Mutating a minibinder against dephospho-CoA kinase

The target is dephospho-CoA kinase from a Gammaproteobacteria bacterium: MQETQKTWSFLFVSKWTVVLTGGIGSGKSVVAAMFESLGVQIVEQDVISREVVMPGTNALSRIAEHFGSGVLNSDRSLNRENLRKKIFEDSEERRWLELLLHPLIGVRTMELVEQAKSPYVIVVNPLLRARSGSYDCVLVVDVPTEVQVQRIVERDGISTELAESMIASQIDRDARLAIADEVIENTASMDELNPIVERLHQKFLNQASRQAEQLTRFESQ

The starting binder is: MTDEERQELIEEAREFLEENGYDPDDYMPFYDDLTDEQLVLAIIRILAKFFGMSPAKLLAILRS

Structure prediction before any mutation:
Amino acid sequence: MQETQKTWSFLFVSKWTVVLTGGIGSGKSVVAAMFESLGVQIVEQDVISREVVMPGTNALSRIAEHFGSGVLNSDRSLNRENLRKKIFEDSEERRWLELLLHPLIGVRTMELVEQAKSPYVIVVNPLLRARSGSYDCVLVVDVPTEVQVQRIVERDGISTELAESMIASQIDRDARLAIADEVIENTASMDELNPIVERLHQKFLNQASRQAEQLTRFESQ
Amino acid sequence: MTDEERQELIEEAREFLEENGYDPDDYMPFYDDLTDEQLVLAIIRILAKFFGMSPAKLLAILRS
Repeated sequence: MQETQKTWSFLFVSKWTVVLTGGIGSGKSVVAAMFESLGVQIVEQDVISREVVMPGTNALSRIAEHFGSGVLNSDRSLNRENLRKKIFEDSEERRWLELLLHPLIGVRTMELVEQAKSPYVIVVNPLLRARSGSYDCVLVVDVPTEVQVQRIVERDGISTELAESMIASQIDRDARLAIADEVIENTASMDELNPIVERLHQKFLNQASRQAEQLTRFESQ
Repeated sequence: MTDEERQELIEEAREFLEENGYDPDDYMPFYDDLTDEQLVLAIIRILAKFFGMSPAKLLAILRS
């Protein structure tokens, strides 16, 4: 009993977790950086998704075995563009890849959340499509679609048409707002965003403290 | 964890999914690739998802 409980405690320590999402061009990185400057640990799922398929991983080996070595660059890293082409309009291949990668990304995210030293953690997931029990709060960084287009065109130097296509491949703005517990409108200056972020930070600290108290009560019963 | 204990854990997780009407190969086709620690975490995530609760709450219930 005690050895089993010690093993579980080692492998499983929960933190109150905010998932931060928003459409392409919404400024998620700016908002995440503001929370980070307040001492909040940021876990970026885009970084994790690249990590789990780096050269030397079992996942990359399985991808190359499944799709052929042509999905590898000359330096043996994953050619993401080539992989994207192979799964384009092939739902079975996309599902195969999801089944391979989703558990790896999820476990690594959980490991990083458990290792975090801040009272709560923000997980950045730009691809969030629905509410999940894995997160305690959904924070959406929102801007009007025309602002998204403008920012993408300026940032990436691409056409308006391509920017609109990228936005259309994500869930629409109304659907994203419908899953939000909190929204930050990122059309304002940094001076206007700072107090908004600071107020949400205090709210999240309070909510994290309440969860910690509730979990202690469960464990002591 | 021994190889036998690890295989038993995977099999128990697969049986859980089957007993609840799910195909384990739609959820666990590559779990053999995980380390022992990753495997335990992945299984906890599956259980928490099916029970509709956070992993922290699931652990608290199991320890009570």

Every structure and every effect on binding here comes from a computer prediction, not a measurement.

1. We begin with R45F+A56M. Arg45, in the binder's second helix, lies against target Gly106, Val107 and Met110, while Ala56, in its third, meets target Ser14. In silico, affinity declines relative to the starting binder, which remains the parent sequence. The model cannot place the variant reliably; either bulky newcomer might fit poorly.

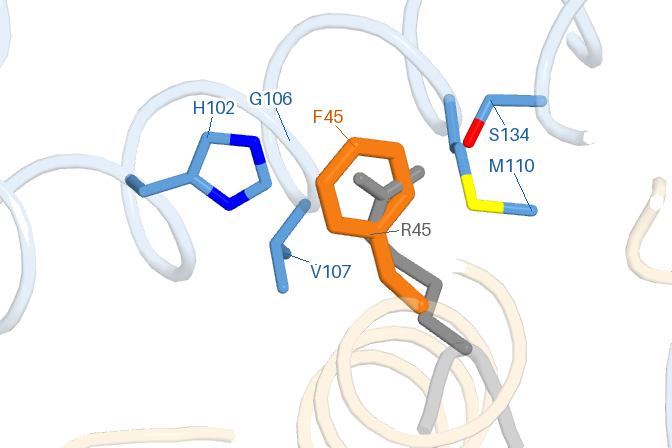
R45F near target Gly106, Val107 and Met110, with the old side chain gray, the new one orange and target residues blue. Throughout, dashed lines are the polar contacts of just the one model drawn; the discussion ignores those that don't recur across predictions.

2. Next is P55I, in the third helix, where the proline rests on target Met110. Predicted affinity stands above that of the parent sequence, so we carry Ile55 forward. It keeps Met110, adds target Ser134 and makes a backbone hydrogen bond with target Gly133. Isoleucine has the backbone NH that proline lacks, which may help in this setting.

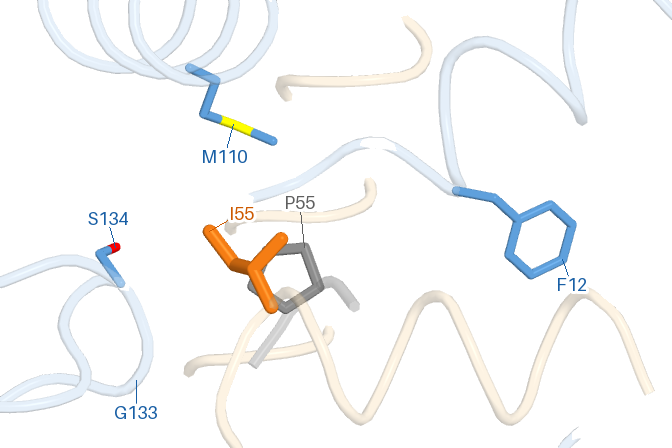
P55I beside target Met110, Gly133 and Ser134.

3. Now take L59K+R63A, both in the third helix. Leu59 contacts target Leu11, and Arg63 grazes target Trp8 and Glu219. Once these are made, the modelled interaction is undermined, and we drop them. No dependable complex emerges. A charge beside Leu11 could be costly, but we cannot separate that from losing the arginine.

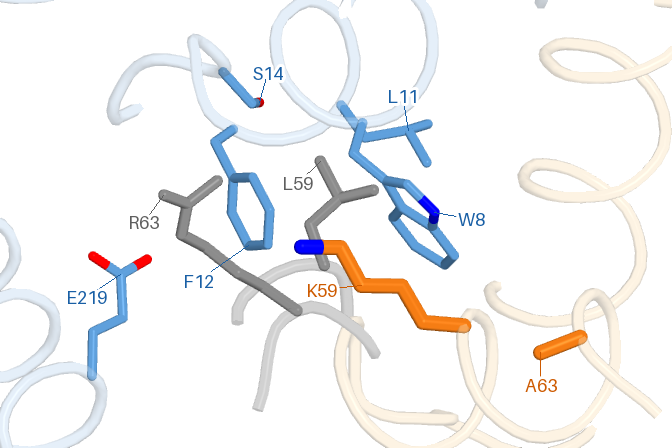
L59K+R63A superimposed on the parent sequence's pose, near target Trp8, Leu11 and Glu219.

4. In the same helix comes I61M+R63F. Ile61 has no lasting target contact, and Arg63 again skims Trp8 and Glu219. In silico, the variant binds less well than the parent sequence and is set aside. Met61 stays off the interface, and Phe63 only brushes target Gln5 and Trp8. Binder Asp26 gains a hydrogen bond to target Arg95, but Leu59 loses target Leu11. The ring apparently finds little to cover.

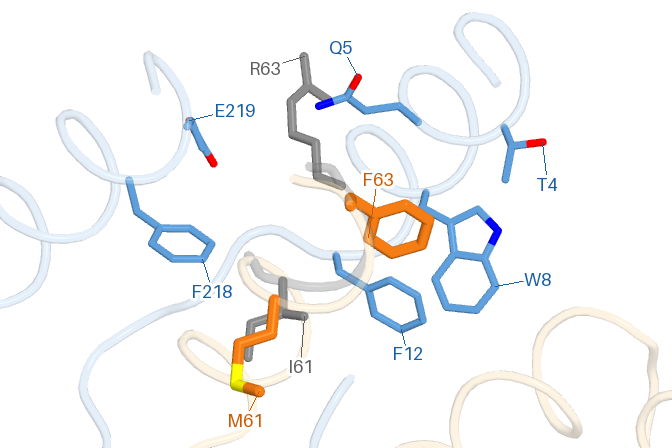
I61M+R63F near target Gln5, Trp8 and Glu219.

5. We turn to F30R+L41Y. Phe30, in a binder loop, nestles among target Arg62, Trp96, Leu99 and Leu100; Leu41, in the second helix, covers target Val107 and Met110. Predicted affinity falls far below that of the parent sequence, which we keep. The binding mode becomes uncertain. Arginine would bring charge into a greasy patch already flanked by an arginine, and tyrosine may crowd its site.

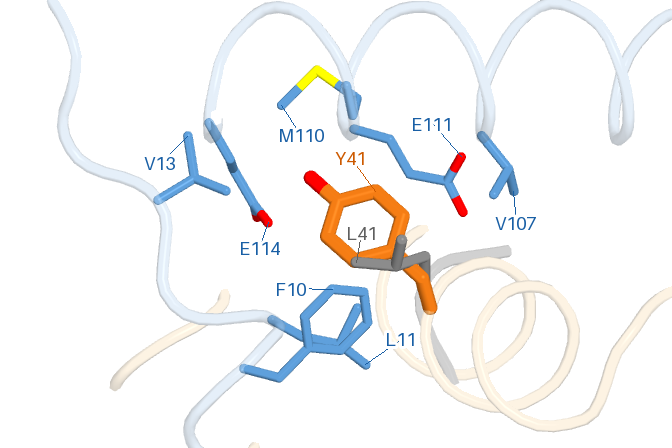
L41Y near target Val107, Met110 and Glu111.

6. This round is I46L+S54N. Ile46, in the second helix, makes no consistent target contact, and loop residue Ser54 lightly touches target Gly133 and Asp136. With these mutations, the computed interaction is strengthened, and both join the parent sequence. Leu46 remains off the interface, while Asn54 hydrogen-bonds to Asp136. Binder Ile55 now leans on Gly133, Leu59 trades target Leu11 for Phe12, and Arg63 bonds to Phe12's backbone. The amide's longer reach is a plausible explanation, though Leu46 may contribute.

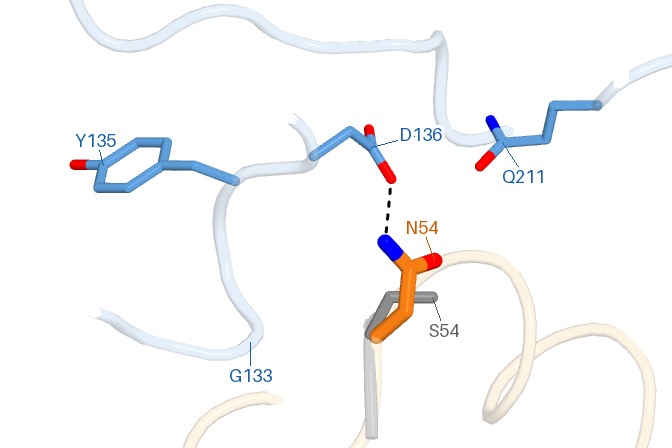
S54N beside target Gly133 and Asp136.

7. Consider Y27W+I55V. Tyr27, in a loop, only grazes target Leu99, whereas Ile55 engages target Met110, Gly133 and Ser134. In silico, affinity declines sharply, so the parent sequence stays. The model settles on no convincing arrangement. Tryptophan might disturb the loop, or valine might alter the fit against Met110; this pair cannot tell us which.

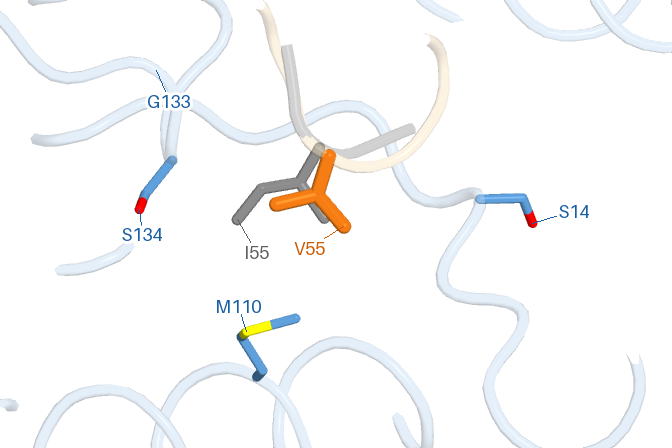
I55V near target Met110, Gly133 and Ser134.

8. Both mutations of V40N+I44F lie in the second helix. Val40 has no persistent target partner, and Ile44 just reaches target Met110. Expected affinity stands below that of the parent sequence, and neither is kept. Asn40 brushes target Thr7 and Leu11, and Phe44 settles on Leu11. Binder Leu47 gains target Trp8 and Asn54 bonds to target Gly133, but Ile55 loses its packing with Gly133 and Ser134. The new contacts may come at the expense of better ones.

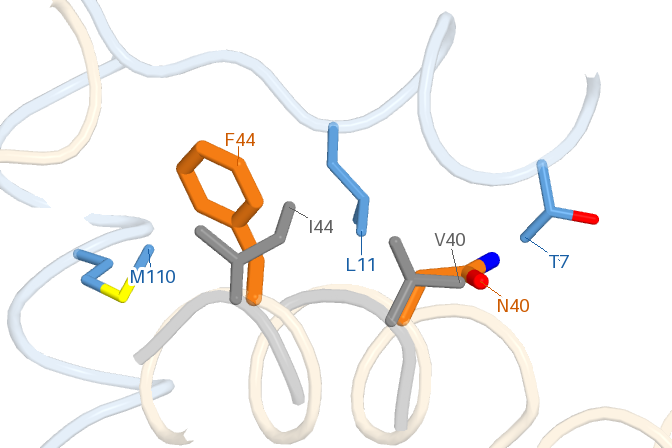
V40N+I44F near target Thr7, Leu11 and Met110.

9. We stay in that helix for E37L+R45S. Glu37 holds no regular target contact, while Arg45 lies across target Gly106 and Met110. Once these are made, the predicted interaction is badly undermined, and we discard them. Leu37 scarcely meets target Glu111, and Ser45 retains only Met110. Binder Ile55 also loses its packing on target Gly133, and Arg63 its bond to target Phe12. Serine may be too short to cover the surface that arginine's carbon chain did.

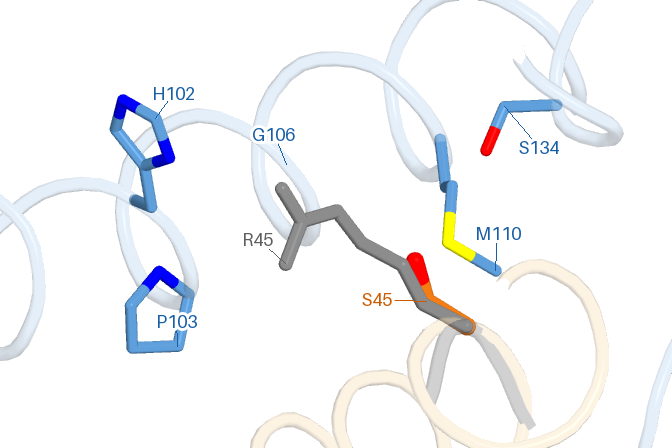
R45S near target Gly106 and Met110.

10. Next comes Y27F+L41A. Tyr27 skims target Leu99, and Leu41 sits against target Phe12, Val107 and Met110. In silico, affinity drops far below that of the parent sequence, which is retained. Phe27 still skims Leu99, but Ala41 reaches only Val107, although binder Arg45 gains a hydrogen bond to target Ser134. Lost hydrophobic packing is a candidate cause, but two things change together.

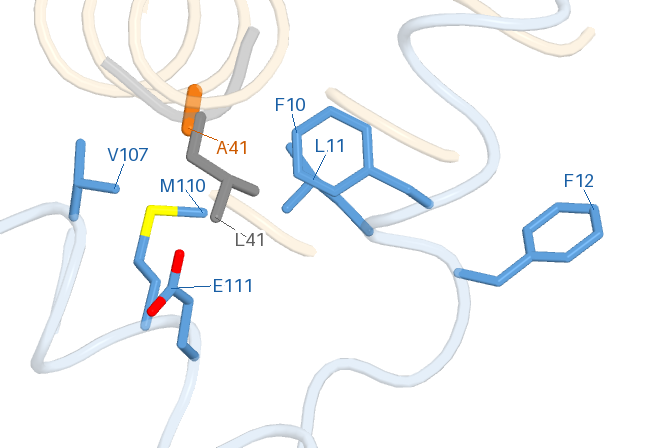
L41A near target Phe12, Val107 and Met110.

11. Now we try Y27F alone, removing just the hydroxyl from the residue that grazes target Leu99. Predicted affinity stands far below that of the parent sequence, so Tyr27 stays. The complex is no longer confidently modelled. So marginal a contact does not explain this; perhaps the hydroxyl supports the binder's own loop. It also means we cannot pin the previous round on Ala41.

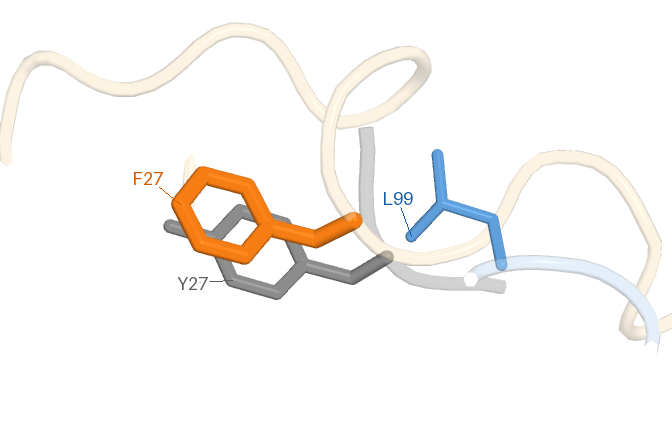
Y27F beside target Leu99.

12. Back in the third helix, we make A56S+L62M. Ala56 lightly touches target Ser14, Gln211 and Leu215, and Leu62 rests against target Trp8. With this pair, the modelled interaction is strengthened, and the variant becomes the parent sequence. Ser56 hydrogen-bonds to Ser14, while Met62 keeps Trp8. A small hydroxyl seems suited to this polar spot, though methionine may share the credit.

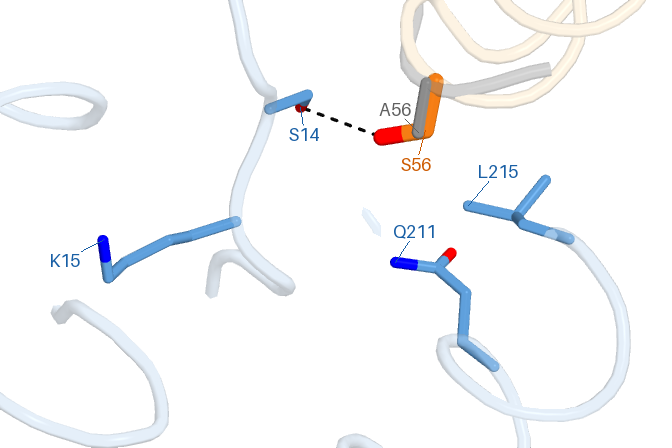
A56S near target Ser14, Lys15, Gln211 and Leu215.

13. L17A takes us to the first helix, where Leu17 has no sustained contact with the target. In silico, affinity declines steeply, and we keep the leucine. The variant has no trustworthy placement. Interface contacts offer no explanation, but shrinking a leucine could hollow out the binder's core.

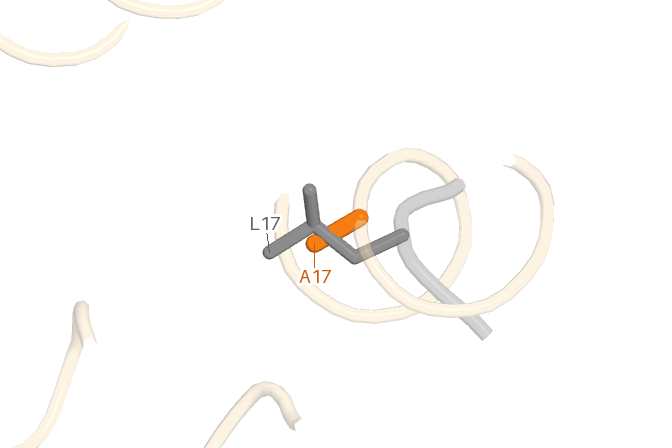
L17A, with no target residue close enough to draw.

14. Here is R45L+I55P. Arg45 contacts target Gly106 and Met110; Ile55 contacts target Met110 and Ser134 and bonds to Gly133's backbone. Predicted affinity stands above that of the parent sequence, and we adopt both. The binder shifts: Leu45 covers Gly106, Val107 and Met110, while Pro55 keeps Met110 and Ser134. Asn54 now makes the Gly133 bond and adds hydrogen bonds to target Thr17 and Lys15's backbone. Binder Val40, Leu41 and Ser56 give up target Trp8, Phe12 and Ser14, respectively. Leucine plausibly suits this nonpolar patch, and Asn54's bonding may make isoleucine's earlier advantage dispensable, but neither mutation is isolated.

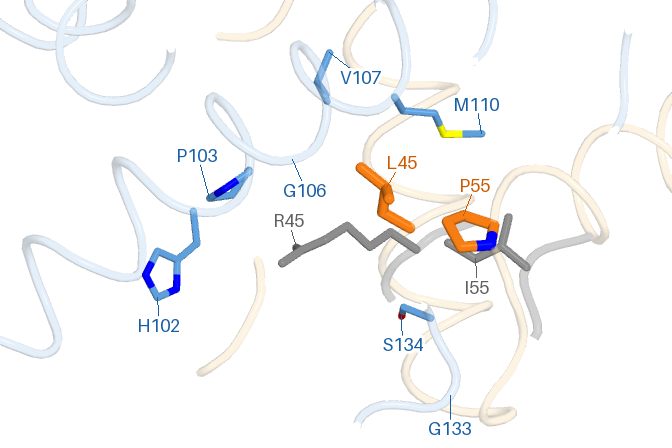
R45L+I55P near target Gly106, Val107, Met110, Gly133 and Ser134.

15. We come to N54D+L59Y. Asn54 hydrogen-bonds with target Lys15, Thr17, Gly133 and Asp136, and Leu59 now lies against target Met110 and Glu114. Once these are made, the computed interaction is severely undermined, and the parent sequence stands. In a shifted pose, Asp54 sits near the likewise negative Asp136, while Tyr59 meets target Trp8 and Phe12 and bonds to the backbone of Trp8 and Ser9. Binder Leu41 loses target Glu111, and Ser56 loses Lys15. Charge repulsion and lost hydrogen bonds are likely contributors, though tyrosine may also displace the helix.

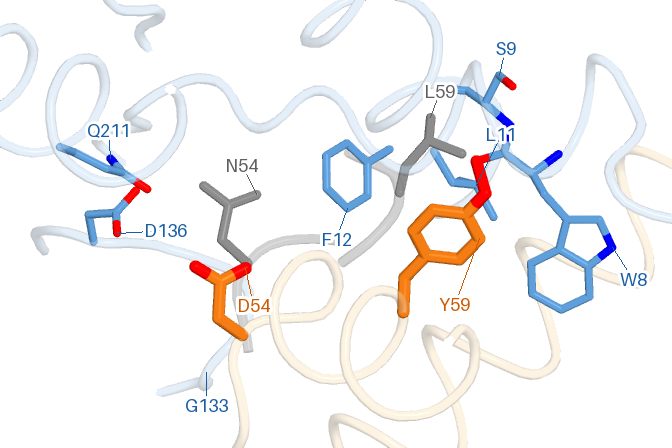
N54D+L59Y near target Trp8, Ser9, Phe12, Gly133 and Asp136.

The best design overall comes from round 14. It carries R45L+I46L+S54N+A56S+L62M, with Pro55 restored, and is predicted to bind far better than the start, through a confidently modelled interface.

Its sequence is: MTDEERQELIEEAREFLEENGYDPDDYMPFYDDLTDEQLVLAIILLLAKFFGMNPSKLLAIMRS

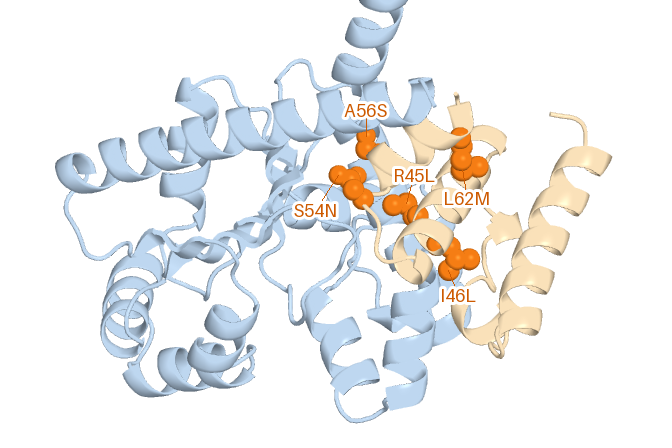
The final complex, with the target pale blue, the binder pale orange and side chains differing from the start as orange spheres.

So what does this target want? The predictions favor hydrophobic coverage of its helices: an aromatic at binder position 30 against target Trp96, Leu99 and Leu100, and medium aliphatic side chains at 41, 45 and 59 around target Met110, with proline or isoleucine at 55 depending on context. At the edges they favor polar partners: binder Asp33 pairing with target Arg62, a neutral amide at 54 for target Thr17 and Asp136, and a small hydroxyl at 56, which ends up by target Lys15 and Glu114.

They argue against negative charge beside target Asp136, positive charge at binder positions 30 or 59, and aromatic or very small replacements at 41 and 45, although all these warnings come from paired mutations. The cleanest warnings concern the binder's Leu17 and Tyr27, which the predictions favor keeping even though they make little or no contact with the target.